Changes to a minibinder against RNA 3'-terminal-phosphate cyclase

The target was RNA 3'-terminal-phosphate cyclase (ATP) from Pseudomonadota, possibly a single domain of it.

Target sequence: MIRIDGSFGEGGGQIVRTALALSCITGKSFEIYNIRKGRKKPGLRPQHLTGVRAAKAISGAVVKGDALDSTKLSFSPGKVRGGNIASMYRS

Starting binder sequence: MANYEKEVKKVAKIFGDDPIIVELGDLALEKFGPYFEKQEKIDELVENDEVDEEEIHEENEEENLEKFIDLVKFLAEAYEKLKKEKKEKNQ

In silico complex, binder last:
């Protein structure tokens, strides 16, 4: 289980966004805590939840903490590596 | 260097026992810089109460969803390409 301190650097949403993307392509689970701690509006904002929703759809993930204001998120992609991720968006 | 670049690179290092994954972080920054910059700007405007969060989210949600999916697709393709290159180099 990969664990990420979401307050690193500027404690921004790019940490969550990047972790979601890499989780989808590697199949590695992660947990992020202190999401955007120290920001004026901490935790997950609507724009971050869009990324979670997309990543869940891409990977079939089990997700915990995917709610507005959540400062902790657990993302466990399903068995993605049996398929072609790029072809999932052909339409 | 934009503040989010350090965040993206650190997350890639956390995911990466493999230098290929670290390189994916660099490629994401190179190819999707405008997307990352736009996300930072939205966060800044919301935090400073310069925009209504629900309105800016609604205005940008479809584009943000599409760009996140594009990012994952790009990284999935790059990952496969880099794995093939590493295998050839090690022969």

Every structure and binding outcome described here was computed rather than measured.

The first mutant carried I14D, in the binder's first helix. It raised predicted affinity over the starting design and became the current lead. Both the isoleucine and the aspartate only grazed target I2, R3 and I4. Nearby, binder V11 and F15 gained contact with target I4, while binder V46 stopped leaning on target K41. The first helix may have settled a little differently, but the contacts of position 14 itself did not explain the gain.

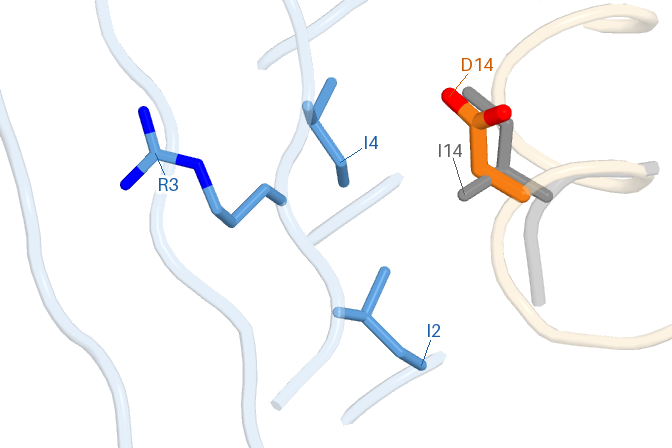
I14D beside target I2, R3 and I4, with the old side chain gray, the new one orange and target residues blue. Here and below, any dashes link polar atoms that lie close in one sampled model; only those that persist from model to model count as bonds in the text.

After E7K and H57K, the binder was predicted to hold the target more loosely than the current lead did. In the first helix, E7 had hydrogen-bonded to the backbone of the target loop at E10, G11 and G12. Lysine kept only the G11 bond and brought a positive charge close to target R39, a plausible source of repulsion. In the third helix, K57 lay against target P46 as the histidine had. Either change could have contributed, and both were dropped.

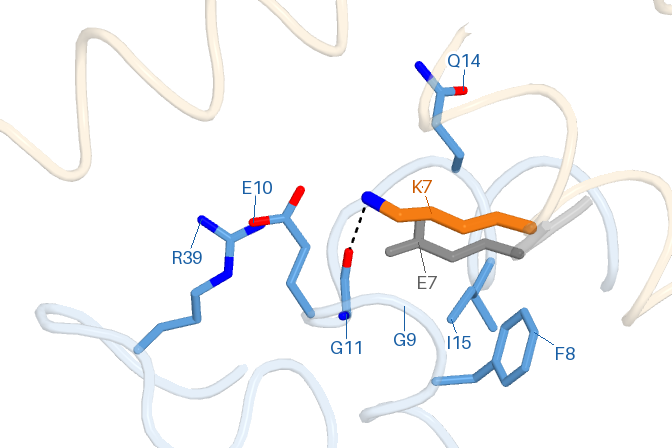
E7K with target F8, G9, E10, G11, Q14, I15 and R39.

The effect of I69V on predicted target engagement was negligible, and the lead stayed as it was. This third-helix isoleucine had only brushed target I58, and the smaller valine rested against target Y89. The position seemed able to take either branched hydrophobic residue.

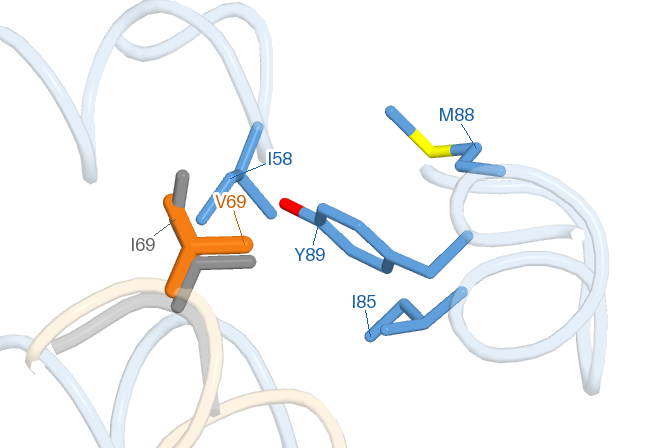
I69V near target I58, I85, M88 and Y89.

When F36R was modeled, the complex was destabilized, so the change was not kept. In the second helix, F36 had lain against target Q14 and hydrogen-bonded to it through its own backbone. Arginine kept the packing and formed a salt bridge with target E10, but the hydrogen bond went, as did that from binder E7 to target G12. An exposed ion pair, competing with water, may have been poor compensation for the aromatic ring.

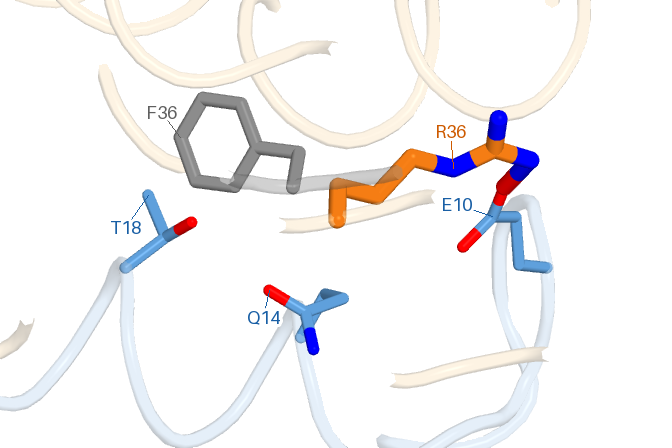
F36R with target E10, Q14 and T18.

Here is what V8A and A12P did to the binder: they left predicted affinity about the same, and neither was kept. Both sat in the first helix. V8 had been in light contact with target Q14 and T18, which alanine no longer reached consistently. P12 pressed against target L22, which A12 had only skimmed. Proline usually strains a helix, so small gains and losses may have canceled.

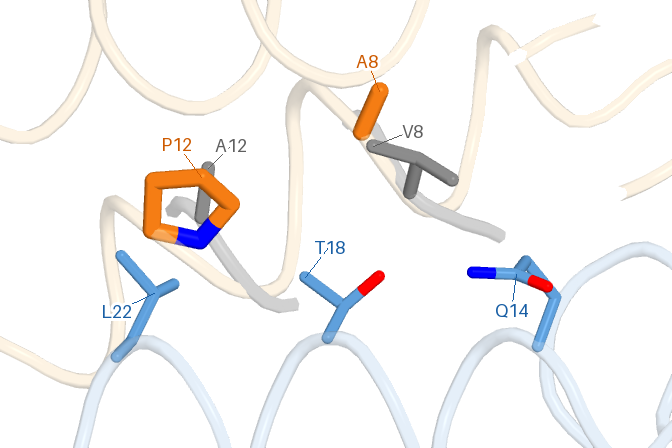
V8A and A12P near target Q14, T18 and L22.

After F15M and F68Y, the binder was expected to grip about as tightly as the current lead, which was retained. In the first helix, F15 had filled a largely hydrophobic patch formed by target I2, I4, A19, L22, S23, K28 and F30. Methionine kept I2, L22, S23 and the backbone hydrogen bond to K28. In the third helix, Y68 gave up the phenylalanine's contacts with target L20 and A55 but hydrogen-bonded to the backbone of target R17 and A21. Those bonds may have offset the thinner packing.

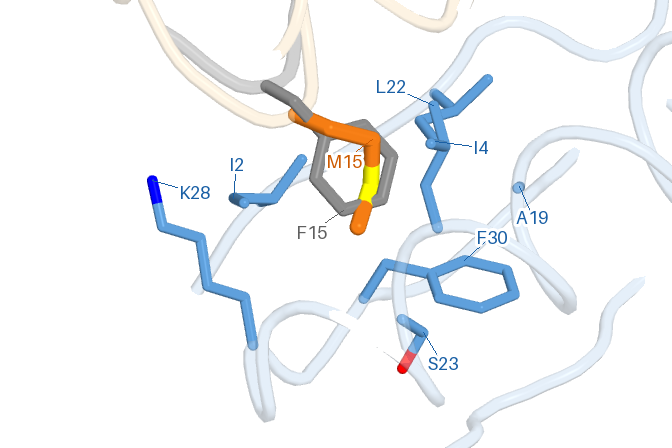
F15M among target I2, I4, A19, L22, S23, K28 and F30.

With D43E and E44D together, both in the second helix, predicted target engagement improved, and this mutant became the current lead. D43 had hydrogen-bonded to target Q47 and H48. The longer glutamate kept H48, reached the backbone of target G13 and formed salt bridges with target R36 and R39. E44 had made no lasting contact, whereas D44 also paired with R39. Binder Q39 gained hydrogen bonds to target Q47 as well. Acidic side chains appeared well matched to this basic loop, although the two changes could not be credited separately.

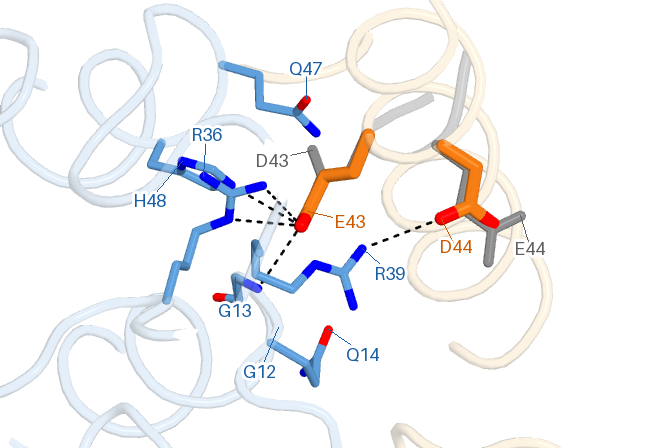
D43E and E44D with target G12, G13, Q14, R36, R39, Q47 and H48.

When V11S and E53F were modeled, the complex was less stable than with the current lead, and the pair was discarded. In the first helix, V11 had nestled among target I4, I15, T18 and A19. Serine hydrogen-bonded to the I15 backbone but packed only against T18. In the third helix, F53 spread across target R36, K41, R45 and Q47 at the cost of the glutamate's salt bridge to R45. Polarity in a greasy site and lost charge pairing were both plausible causes.

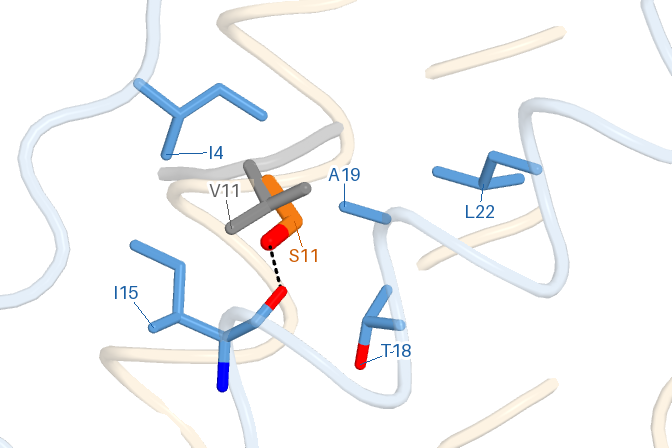
V11S with target I4, I15, T18, A19 and L22.

The next mutant, F15H with L71A, lowered predicted affinity and was set aside. Histidine kept target I2, A19 and L22 and the backbone bond to K28, but lost the packing against S23, K28 and F30. Alanine in the third helix no longer reached target A21, which L71 had covered. Each change removed hydrophobic surface from the interface, which probably mattered, though their shares were unknown.

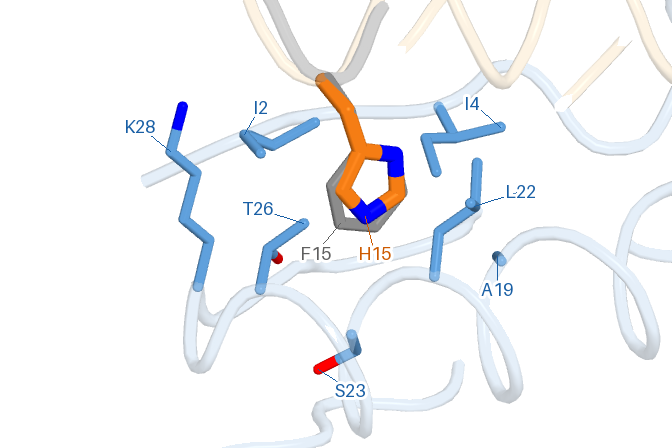
F15H among target I2, I4, A19, L22, S23, T26 and K28.

After H57Y alone, the modeled binder held the target more loosely than the current lead did, so histidine stayed. Tyrosine kept the contact with target P46 and added one with Q47. No contact was lost, leaving the decline unexplained.

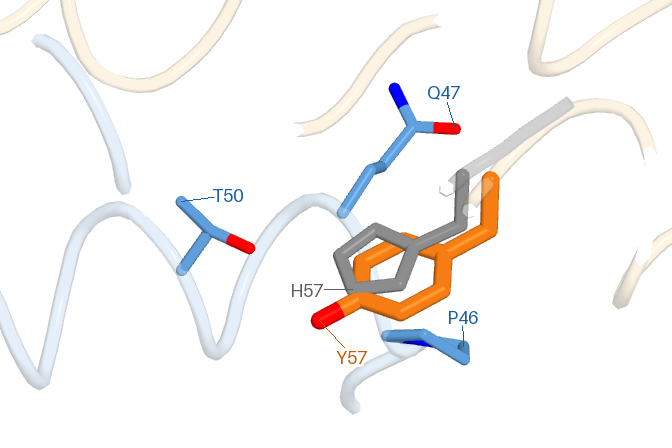
H57Y beside target P46, Q47 and T50.

With E7L and K10Y, both in the first helix, predicted target engagement fell far below that of the current lead, and neither was kept. Leucine lay against target Q14 and I15 but could not replace the glutamate's hydrogen bonds to the E10, G11 and G12 backbone. Y10 kept the lysine's contact with target F8, added I15 and hydrogen-bonded to the D5 backbone. Binder E40 also ended up near the like-charged target E10. A nonpolar residue beside exposed loop backbone may have been costly, but the tyrosine could have shared the blame.

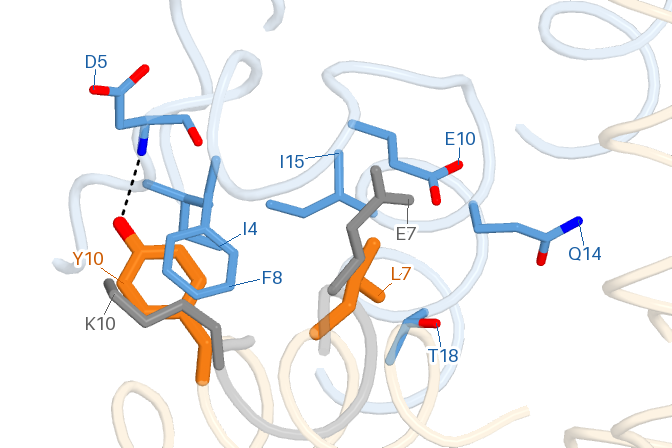
E7L and K10Y with target I4, D5, F8, E10, Q14, I15 and T18.

When E7Q and E47D were modeled, the complex was stabilized, and this mutant became the current lead. Q7 hydrogen-bonded to the backbone of target F8 and G11 and lay against Q14 and I15. Unlike a carboxylate, its amide could both donate and accept hydrogen bonds, which may have suited that loop. In the second helix, D47 kept the salt bridges to target R36 and R39 while losing contact with K40. Binder N3 and Y35 gained hydrogen bonds to target G11 and R17, respectively, and binder E43 lost its pairing with R39. Neither change was tested alone.

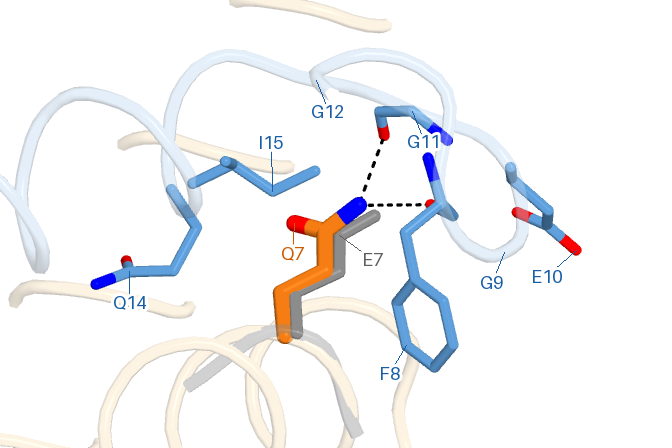
E7Q with target F8, G9, E10, G11, G12, Q14 and I15.

Here is what K10L and D47A did: they lowered predicted affinity, leaving the lead unchanged. L10 rested on target F8 much as the lysine had. A47 lost both arginine salt bridges and merely brushed target K40. The missing charge was the likelier cause, although the hydrogen bonds of binder Q7 also rearranged.

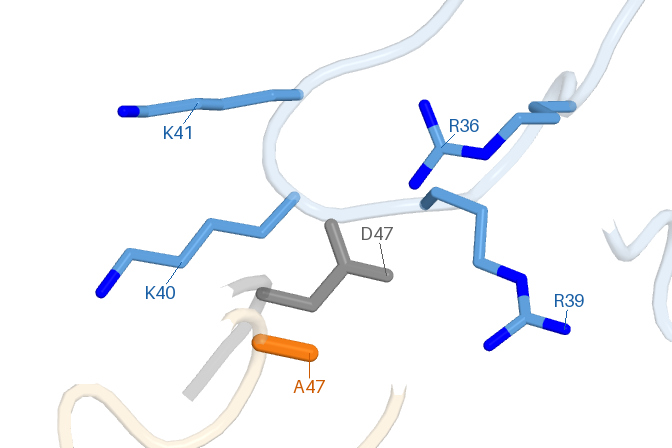
D47A near target R36, R39, K40 and K41.

After V11L and E43D, the binder was predicted to hold on less tightly than the current lead, and both changes were dropped. The bulkier L11 kept target I4, I15 and T18 but lost A19. D43 still paired with target R36 and hydrogen-bonded to H48, and it added Q47, but it no longer reached G12 or G13. A poorer fit at position 11, shorter reach at 43, or both could have been responsible.

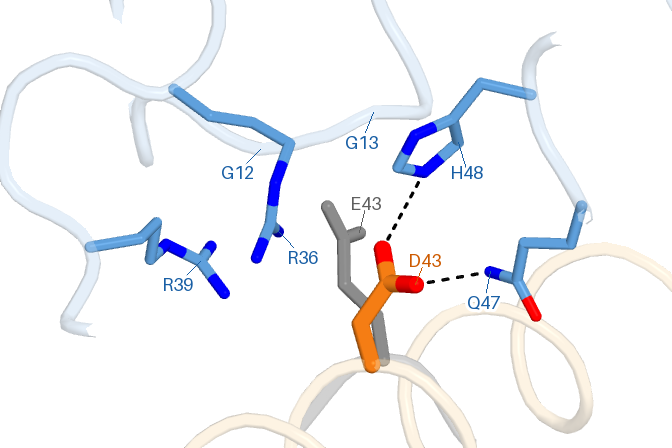
E43D with target G12, G13, R36, R39, Q47 and H48.

Predicted target engagement with Q7N and N60R was comparable to that of the current lead, which stayed in place. Asparagine remained against target Q14 and I15 but lacked the glutamine's hydrogen bonds to F8 and G11. In the third helix, N60 had only grazed target Q47, and arginine found no consistent partner. The result suggested that those loop hydrogen bonds were not essential, and that a neutral polar residue at position 7 could suffice.

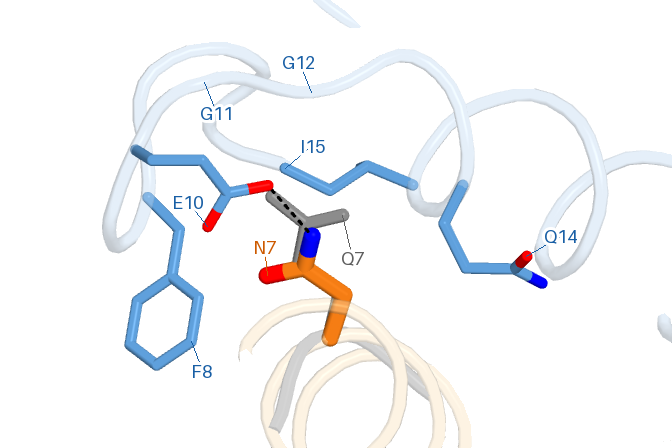
Q7N with target F8, E10, G11, G12, Q14 and I15.

When E77M was modeled, the stability of the complex was essentially unaffected, and the change was not adopted. The third-helix glutamate had touched target A86, while methionine made no persistent contact. That peripheral contact apparently contributed little.

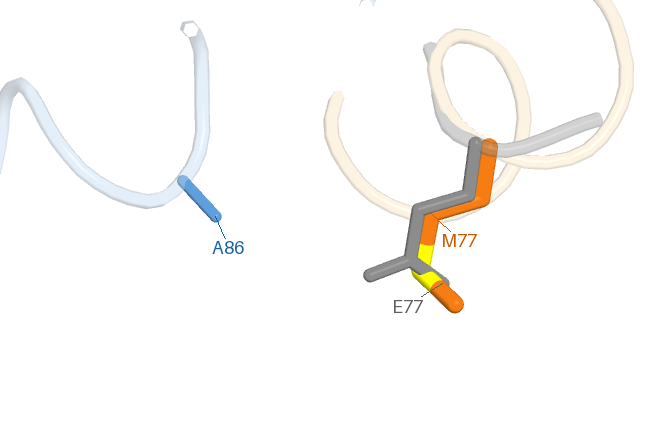
E77M near target A86.

Combining E43D with N64Q sharply lowered predicted affinity, and the current lead was kept. D43 again lost target G12 and G13, and this time its salt bridge moved from target R36 to R17. In the third helix, N64 had hydrogen-bonded to the backbone of target Q47, whereas the longer glutamine hardly met that residue. Binder Y35 also lost its bond to R17. Both mutants that shortened position 43 had now done worse, suggesting that reach mattered, though each carried a second change.

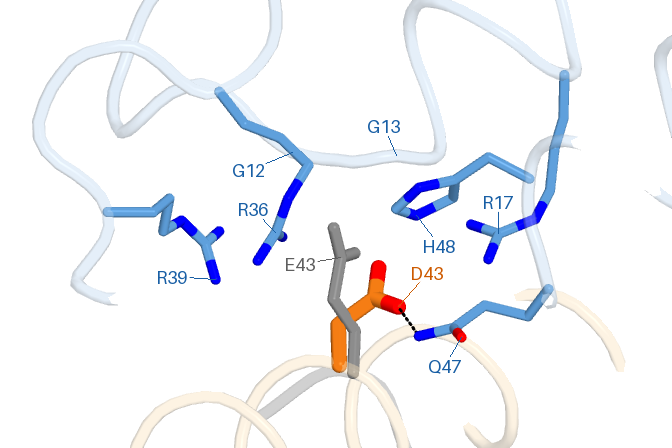
E43D with target G12, G13, R17, R36, R39, Q47 and H48.

After F15L and L24E, the binder's predicted hold was looser than the current lead's, and the pair was not kept. Like histidine earlier, L15 retained target I2, A19, L22 and the backbone bond to K28 but lost the packing against S23, K28 and F30. Position 24, in the second helix, only skimmed target I25 as either residue. Incomplete filling of the patch around position 15 was a reasonable explanation, since the tolerated methionine had still reached S23, but the new charge at 24 could also have hurt.

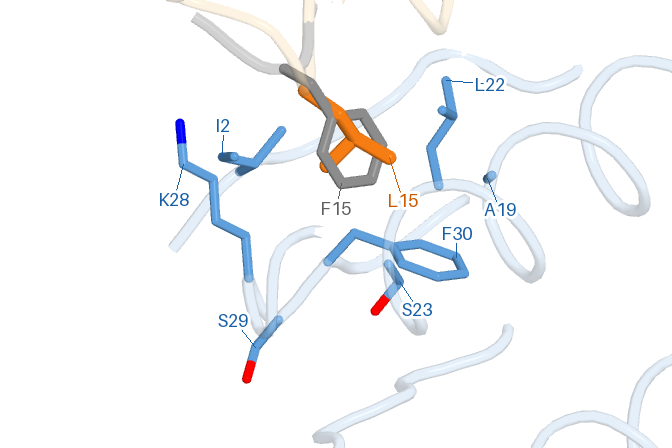
F15L among target I2, A19, L22, S23, K28, S29 and F30.

The best design overall carried E7Q, I14D, D43E, E44D and E47D. It was predicted to bind far better than the starting design, with a confidently modeled interface.

Final binder sequence: MANYEKQVKKVAKDFGDDPIIVELGDLALEKFGPYFEKQEKIEDLVDNDEVDEEEIHEENEEENLEKFIDLVKFLAEAYEKLKKEKKEKNQ

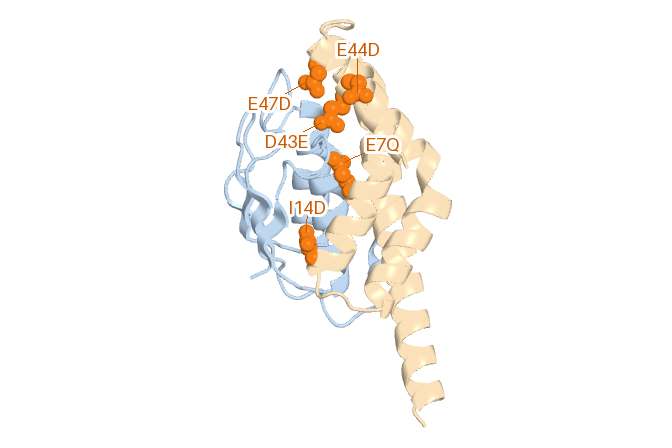
The whole final complex, with the target pale blue, the binder pale orange and the side chains that differ from the start as orange spheres.

Taken together, the predictions favored hydrophobic side chains against the target's helical face and neighboring strands. Binder V11 fitted among target I4, I15, T18 and A19, and binder F15 covered the patch that included target I2, L22, S23 and F30. Methionine at 15 and tyrosine at 68 were tolerated as a pair. Binder F68, L71, V72 and L75 extended the nonpolar surface over target A21, I25, A54 and I58, though V72 and L75 were never varied.

Against the target's basic loop, the predictions favored acids: a long glutamate at binder position 43 reaching target G13, R36 and H48, and aspartates at 44 and 47 facing the arginines. Binder D49 and E53 paired with target K41 and R45. Beside the target's glycine-rich loop, they favored a neutral amide at binder position 7. Most of these preferences came from paired changes and remained inferences. Single changes supported aspartate over isoleucine at 14, phenylalanine over arginine at 36 and histidine over tyrosine at 57, while positions 69 and 77 tolerated the substitutions tried.

The predictions argued against mutants with lysine or leucine at binder position 7, serine or leucine at 11, histidine or leucine at 15, a shortened side chain at 43, glutamine at 64, or no acid at 47 or 53. Extra contacts alone did not ensure better predicted binding, and the favored designs matched side-chain length and charge to each part of the target.